Substitutions in a nanobody against a bacterial cupin domain

The target was a cupin domain-containing protein from Alphaproteobacteria, and the sequence used may represent just one domain of it.

Target sequence: MMIIRADEINDTGPKPQAFDIERATRDNKNYRTVAWSGRYLQVTLMSIPVGGDIGLEMHPETDQFLRLDAGHGRVQMGTAKHRLPFEQTVSNGWCVLVPAGTWHNITNIGTVPMHVYAI

The binder was a nanobody (VHH) of 121 residues, numbered sequentially along the chain rather than by an antibody scheme.

Starting binder: EVQLVESGGGLVQPGGSLRLSCAASGSISRILDMAWYRQAPGKGRELVAGITSSGFIIYADSVKGRFTISRDNAKNTLYLQMNSLRPEDTAVYYCAFALLRGRTGEIEAYWGQGTLVTVSS

This is the structural model for those sequences.
Amino acid sequence: MMIIRADEINDTGPKPQAFDIERATRDNKNYRTVAWSGRYLQVTLMSIPVGGDIGLEMHPETDQFLRLDAGHGRVQMGTAKHRLPFEQTVSNGWCVLVPAGTWHNITNIGTVPMHVYAI
Amino acid sequence: EVQLVESGGGLVQPGGSLRLSCAASGSISRILDMAWYRQAPGKGRELVAGITSSGFIIYADSVKGRFTISRDNAKNTLYLQMNSLRPEDTAVYYCAFALLRGRTGEIEAYWGQGTLVTVSS
Repeated sequence: MMIIRADEINDTGPKPQAFDIERATRDNKNYRTVAWSGRYLQVTLMSIPVGGDIGLEMHPETDQFLRLDAGHGRVQMGTAKHRLPFEQTVSNGWCVLVPAGTWHNITNIGTVPMHVYAI
Repeated sequence: EVQLVESGGGLVQPGGSLRLSCAASGSISRILDMAWYRQAPGKGRELVAGITSSGFIIYADSVKGRFTISRDNAKNTLYLQMNSLRPEDTAVYYCAFALLRGRTGEIEAYWGQGTLVTVSS
């Protein structure tokens, strides 16, 4: 668990909340910050250093939405951990939709931090 | 082939200033991101400042207010104005560009060889 500074986003879930997610995502300096957790979804903000990635994962029961607000990434997805035939270069403004049961990763292939939010 | 060449490093006293340049040459396609990194002896490489493809400028907290990143698109050149230099700014400074290759959007990162900045009495 990271120590949250006074000017950082704090998880206020499941209480009602609204915030400027584009600005929060661009301003986030942590690898991963939980912005809001509810019964059915969690909003996380990520800052991925050059050459880093969000981590190869699969969520068996949930679909995932990711959006880049800065930087450039390579998306890889597939139904098997070691075979990721879907490949797409993505940039700020792009979204990535990951069906339940799909192995996925996004790697920072640019030269600035990649800022992403995930739901 | 794309090459990035840094220049402007050197020895400077605390409180002094230096201006780094990074010129890109070769088959320059569309430049997306540009950034300065530095690596002090025994430490990892860290972001100093960057210009994103959308035009936002990012600074490390340790240099904010003292360093200014800028670019000259006509010359494919990136600059870093470093003012109020401190001994902890001593490092090899690297520039990095992300370029868009081809119509379909392959992105490749290029790094310079580095220029040494030494801040000491």

The site centred on the target's loop from I109 to P113 and the neighbouring strand residue H72. In the starting model, binder D33 hydrogen-bonded to target H72 and T111, Y37 bonded to the T111 backbone, and A96 and A98 of CDR3 lay against the same loop. Binder L32 and I107 leaned on H72, while F56 met target R26 and D61 formed a salt bridge with target K29.

All structures and binding outcomes here were computed, and none was measured. Each design was made from the running best, initially the starting binder.

1. With F56W+A109W, the binder was predicted to rank far below the running best. Binder F56 had rested against target R26, and binder A109 had only grazed target I109, G110 and T111. No reliable pose emerged for the new design. Tryptophan can stack well on arginine, but either indole may have needed more room than was available, especially the one replacing alanine.

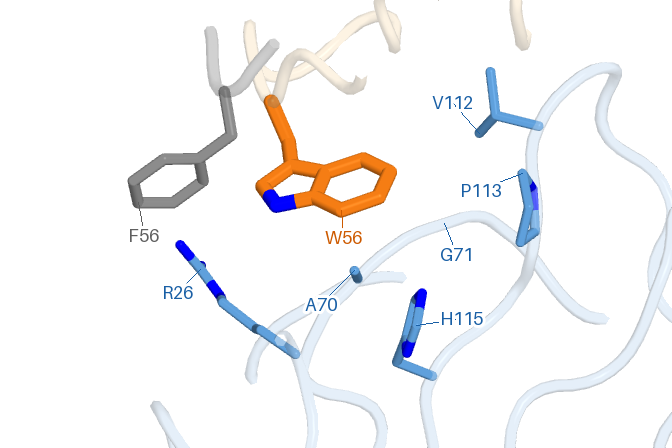
F56W near target R26, A70 and V112, with the old side chain gray, the new one orange and target residues blue. Here and below, any dashes link polar atoms that lie close in one sampled model; a bond that most other predictions lack is treated as absent in the text.

2. Given I58H+A98G, the target was expected to find the binder a far looser partner. Binder I58 had brushed target P113, and A98 had fitted against target G110 and T111; afterwards the complex could not be placed with confidence. Glycine removes a methyl group and frees the backbone, which plausibly weakened the CDR3 fit, though the histidine may have contributed.

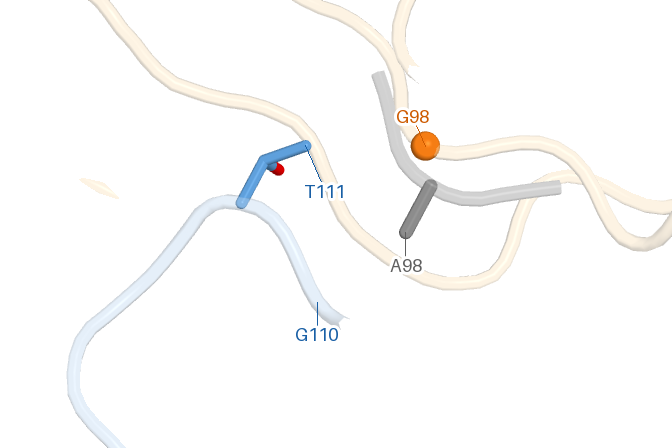
A98G beside target G110 and T111.

3. Predicted binding after S54L+I107Y was far worse than that of the running best. Binder I107 had nestled against target H72 and I109, while S54 lay just within reach of target N92. The variant had no dependable pose. A long, rigid tyrosine may not have fitted the space occupied by isoleucine, and leucine offered little to a polar asparagine.

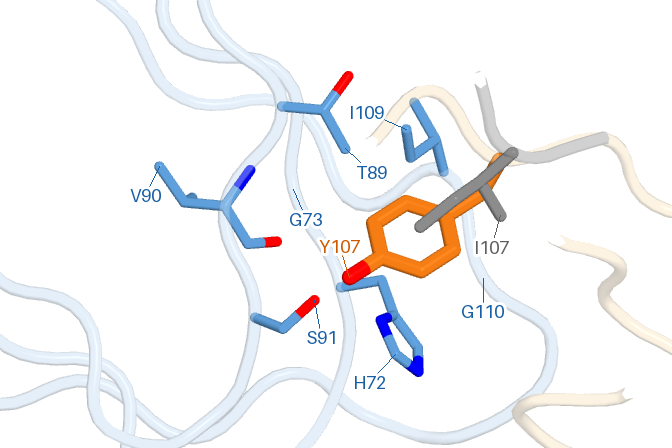
I107Y, laid onto the earlier design's pose, near target H72, T89 and I109.

4. Relative to the running best, D33R+I58L seemed to strongly disfavor complex formation in the model. Binder D33 had hydrogen-bonded to target H72 and T111 and lain against V112, and no convincing arrangement replaced these contacts. Putting a long cation in place of a short, closely engaged carboxylate was the likelier cause, since leucine was a mild change at a position that only skimmed target P113.

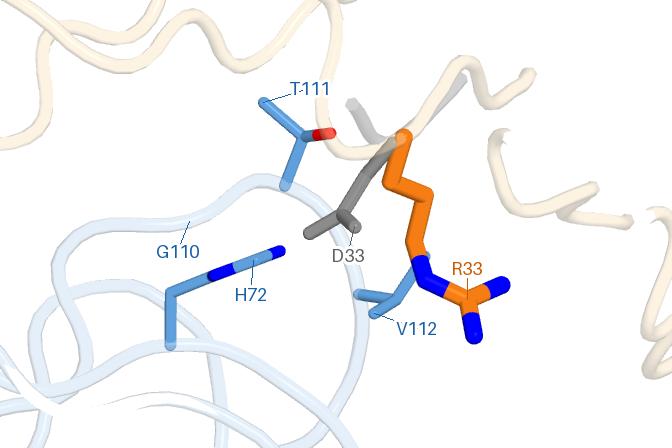
D33R, laid onto the earlier design's pose, among target H72, T111 and V112.

5. Under T52L+G105D, the predicted affinity moved downward. Binder T52 had been in marginal contact with target V112, and G105 with target T89, yet the variant gave no trustworthy pose. Such faint contacts explained little, although added bulk at 52 or a new charge at 105 could have interfered.

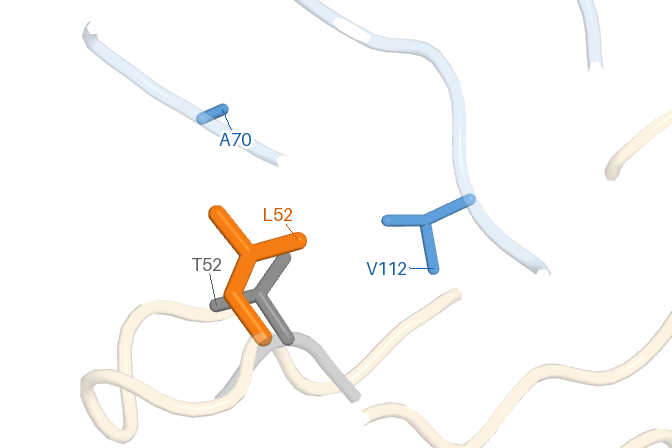
T52L near target A70 and V112.

6. With I58E+G105N, the binder was predicted to rank far above the running best, and this design took its place. Where binder I58 had merely brushed target P113, E58 hydrogen-bonded to target H115. Binder N105 made no steady contact. Nearby, the backbone of binder Y59 gained a hydrogen bond to target K29 and D61 settled against that lysine, while binder S53 lost its bond to target N92. A carboxylate suits a neighbourhood of histidine and lysine, so E58 was the more plausible source of the gain, though it was not tested alone.

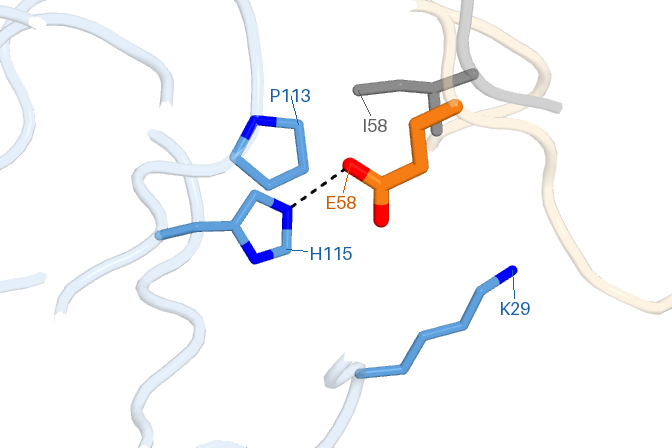
I58E with target K29, P113 and H115.

7. Carrying D33S+A98D, the binder was expected to be a far looser partner for the target. Binder D33 had bonded to target H72 and T111, and A98 had sat against G110 and T111, with a backbone hydrogen bond to the latter. No reliable pose remained. Serine may have been too short to serve H72, while aspartate brought charge into a close fit with no obvious countercharge.

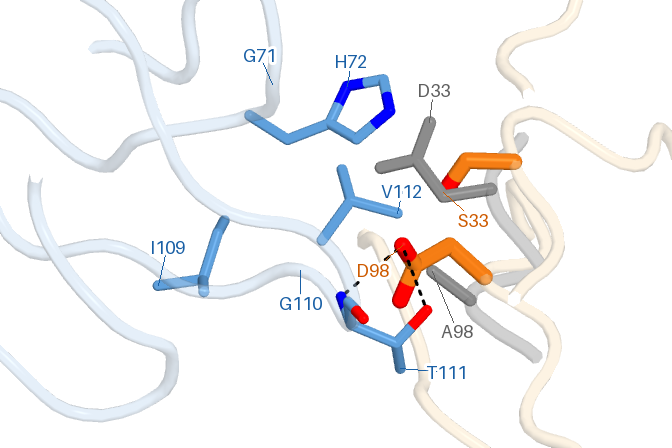
A98D and D33S near target H72, G110, T111 and V112.

8. Modelled binding after E58R+I107M was far worse than that of the running best. Binder E58 had bonded to target H115, and I107 had contacted target H72, T89 and I109; the variant could not be confidently positioned. Arginine put positive charge near target K29, and methionine exchanged a compact branched side chain for a flexible one. Either could have been costly.

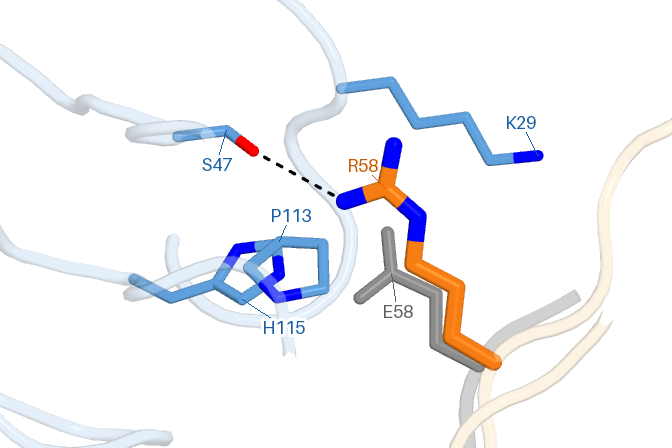
E58R near target K29, P113 and H115.

9. Relative to the running best, D33N+E58L was predicted to leave complex formation about unaffected, and it was not carried forward. The pose, however, was different. Binder N33 left target H72 and T111 to bond to the backbone of target V50 and lie against target G51 and G52. Binder L58 met target R74 and T107 instead of H115. The tie therefore compared different binding modes and did not show that the original one could spare its carboxylates.

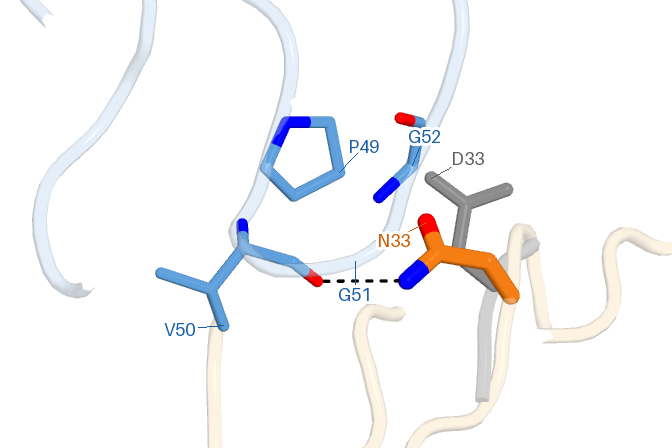
D33N near target V50, G51 and G52, with the old binder laid onto the new pose.

10. Under I51S+A96F, the computed affinity fell steeply. Binder A96 had lain against target T111, and I51 had grazed V112. The binder moved to another pose, with F96 against target I4 and S51 faintly touching I3. A phenyl ring probably could not fit beside T111, and losing an isoleucine that usually faces the nanobody core may also have unsettled CDR2.

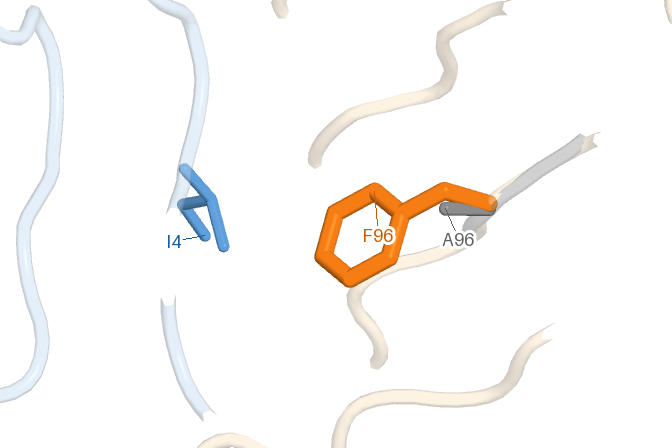
A96F near target I4, with the old binder laid onto the new pose.

11. With R30S+R101S, the binder was predicted to rank above the running best, and both serines were carried forward alongside E58 and N105. Neither position contacted the target steadily before or after, and binder D61 lost its packing against target K29 while keeping the salt bridge. The contacts did not explain the improvement. Less positive charge or altered loop preferences in CDR1 and CDR3 might have helped.

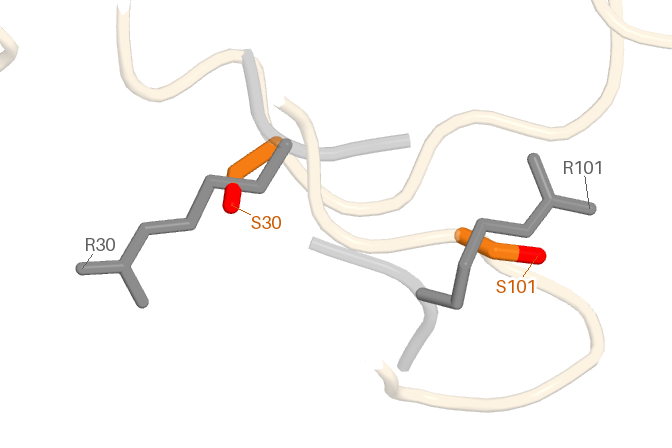
R30S and R101S, with no target residue close enough to be drawn.

12. Given G50L+A98V, the target was expected to find the binder a far looser partner. Binder G50 had just reached target V112, and A98 had held close to target G110 and T111. No credible pose was found. Both substitutions added bulk facing the central loop, where they may have prevented the backbones from approaching each other.

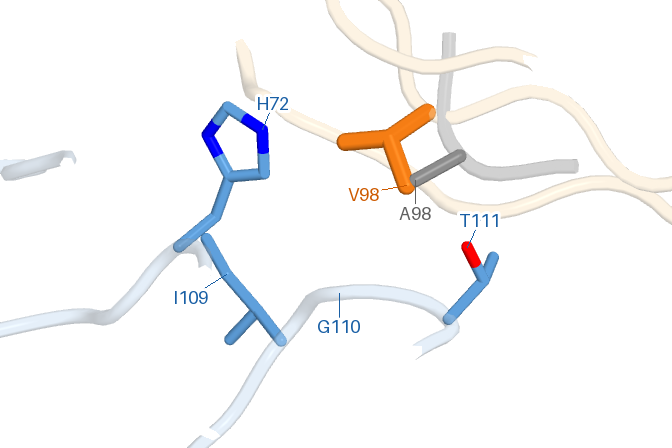
A98V near target H72, G110 and T111.

13. Predicted binding after S54H+E58S was worse than that of the running best. Binder H54 both hydrogen-bonded to and lay against target N92, which serine had hardly reached. Binder S58, however, lost the bond to target H115 and made no steady contact. The new interaction apparently failed to compensate, consistent with a need for glutamate's reach and charge in this pose.

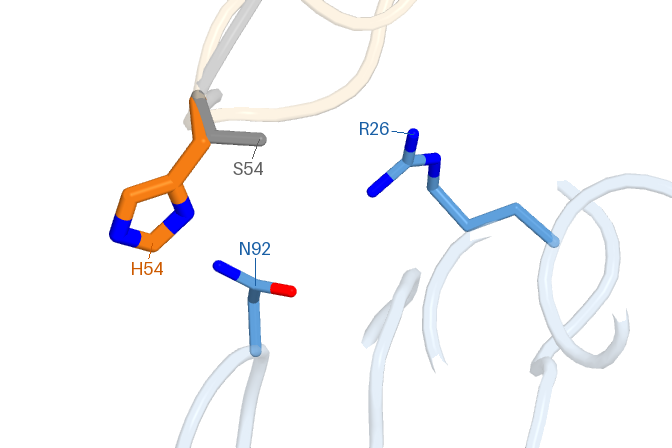
S54H near target R26 and N92.

14. Relative to the running best, A35L+E58Y seemed to strongly disfavor the modelled complex. Binder A35 had lightly touched target T111 and V112, and E58 had bonded to H115; the variant had no well-defined pose. Leucine may have crowded the central loop, while tyrosine, although able to hydrogen-bond, lacked the charge and shape of glutamate.

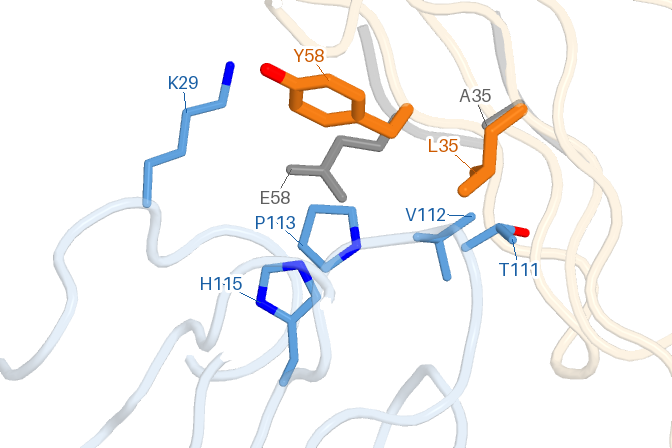
E58Y and A35L, laid onto the earlier design's pose, near target K29, T111, V112 and H115.

15. Under S54V+F97L, the predicted affinity dropped sharply. Binder V54 made fuller contact with target N92, and L97 grazed target T111 as phenylalanine had. Elsewhere, the salt bridge to target K29 passed from binder D61 to E58, and D33 lost its backbone hydrogen bond to T111. These indirect changes suggested a shift in seating, perhaps because F97 had supported the base of CDR3.

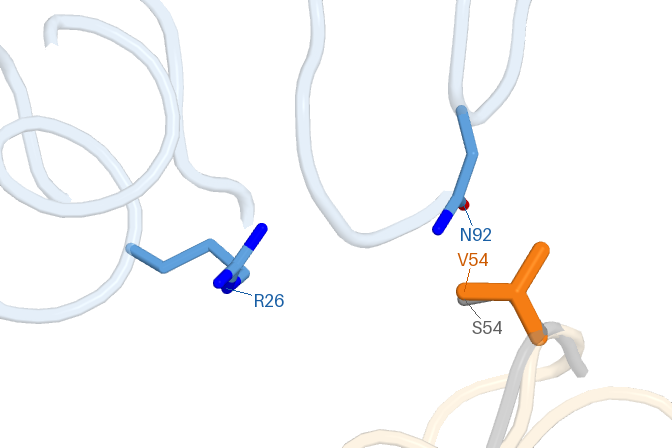
S54V near target R26 and N92.

16. With M34K+A98T, the binder was predicted to rank far below the running best. Binder K34 skimmed target T111 and V112 much as methionine had. Binder T98 still met G110 and bonded to the T111 backbone, but no longer packed against T111. Binder D33 lost its backbone bond to T111, and I107 came away from target H72. Threonine may have wedged the surfaces apart, or lysine may have disturbed a normally inward-facing position.

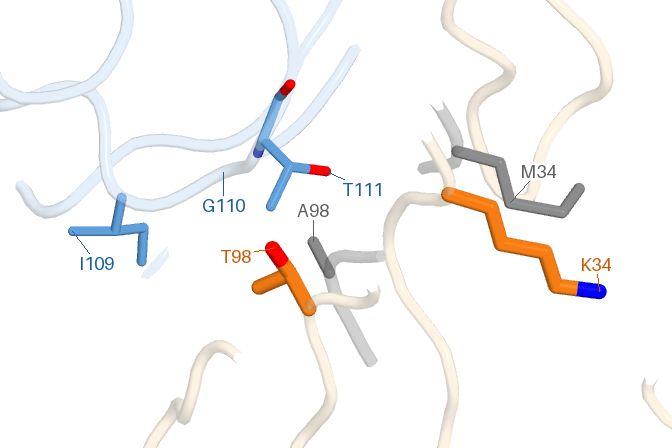
A98T and M34K near target I109, G110 and T111.

17. Carrying M34I+A35H, the binder was expected to be a far looser partner for the target. Both original residues had lain at the edge of contact with target T111 and V112, and no reliable pose survived their replacement. Histidine at 35, like leucine earlier, was probably too large, although a branched residue at 34 could also have distorted the strand following D33.

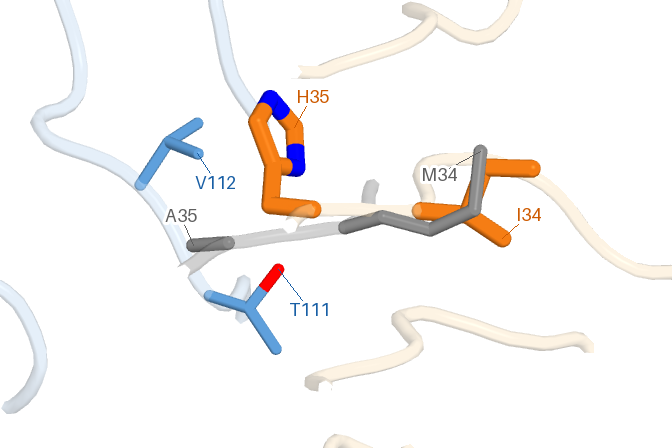
A35H and M34I beside target T111 and V112.

18. Computed binding after L99I+A109S was on par with that of the running best, which was retained. Binder residue 99 had no steady target contact in either form. Binder S109 brushed target I109 and T111 as alanine had, and now G110 too. These conservative changes at the margin seemed to be tolerated without adding anything useful.

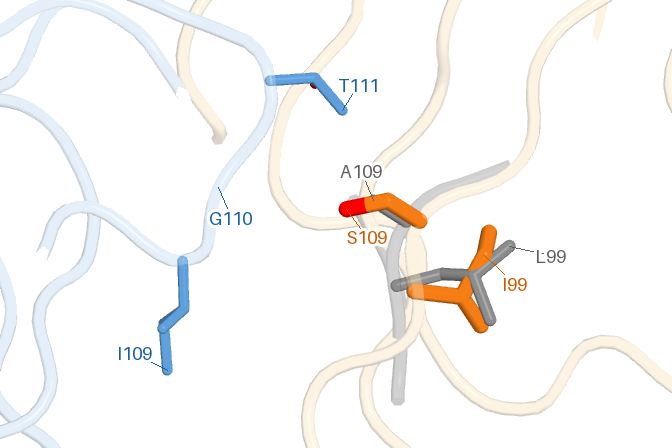
A109S and L99I near target I109, G110 and T111.

19. Relative to the running best, L32H+G50I was predicted to strongly disfavor complex formation. Binder L32 had leaned on target H72, and G50 had only just met target V112; the variant could not be placed reliably. Histidine made the cover over H72 more polar, while isoleucine, like leucine before it, may have overfilled the space at binder position 50.

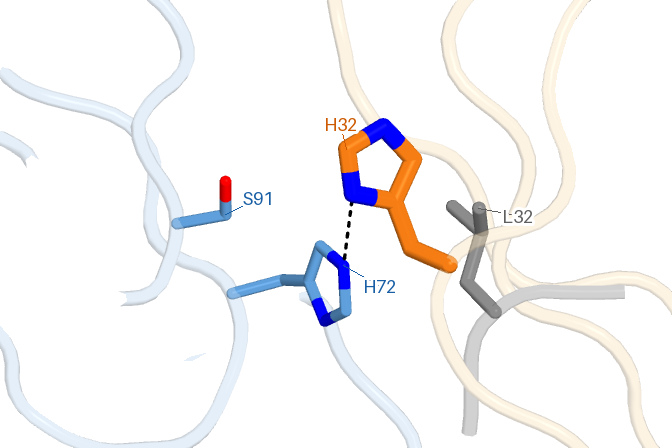
L32H near target H72 and S91.

The best design overall was design 11, carrying R30S+I58E+R101S+G105N. It was predicted to bind far better than the starting nanobody, with moderate confidence in the modelled interface.

Final binder: EVQLVESGGGLVQPGGSLRLSCAASGSISSILDMAWYRQAPGKGRELVAGITSSGFIEYADSVKGRFTISRDNAKNTLYLQMNSLRPEDTAVYYCAFALLSGRTNEIEAYWGQGTLVTVSS

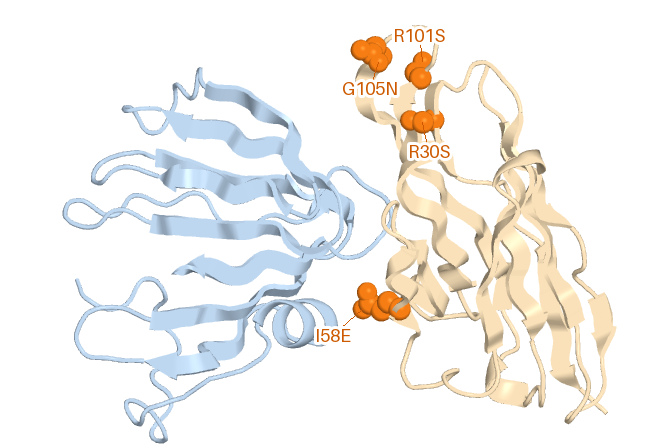
The final complex, with the target pale blue, the binder pale orange and side chains that differ from the start as orange spheres.

The predictions favored a binder that sat close against the target's I109 to P113 loop. Binder D33 supplied hydrogen bonds to target H72 and T111, supported by Y37 and the A98 backbone at T111. Small residues were favored at binder 35, 50, 96 and 98, with alanine at 98 outranking every design that replaced it. Around them, binder L32 and I107 provided aliphatic cover for target H72, L47 met P113, and aromatic F56 lay against R26 and A70.

At the polar edge, the predictions favored acidic side chains, with binder E58 reaching target H115 and D61 pairing with K29. They also preferred serine to arginine at binder 30 and 101, for reasons the contacts left open. They argued against adding bulk at the central loop, removing the carboxylates at 33 and 58, or altering binder M34 and F97, and fuller contact with target N92 brought no net gain. Because every design combined substitutions, these preferences for individual positions remained inferences.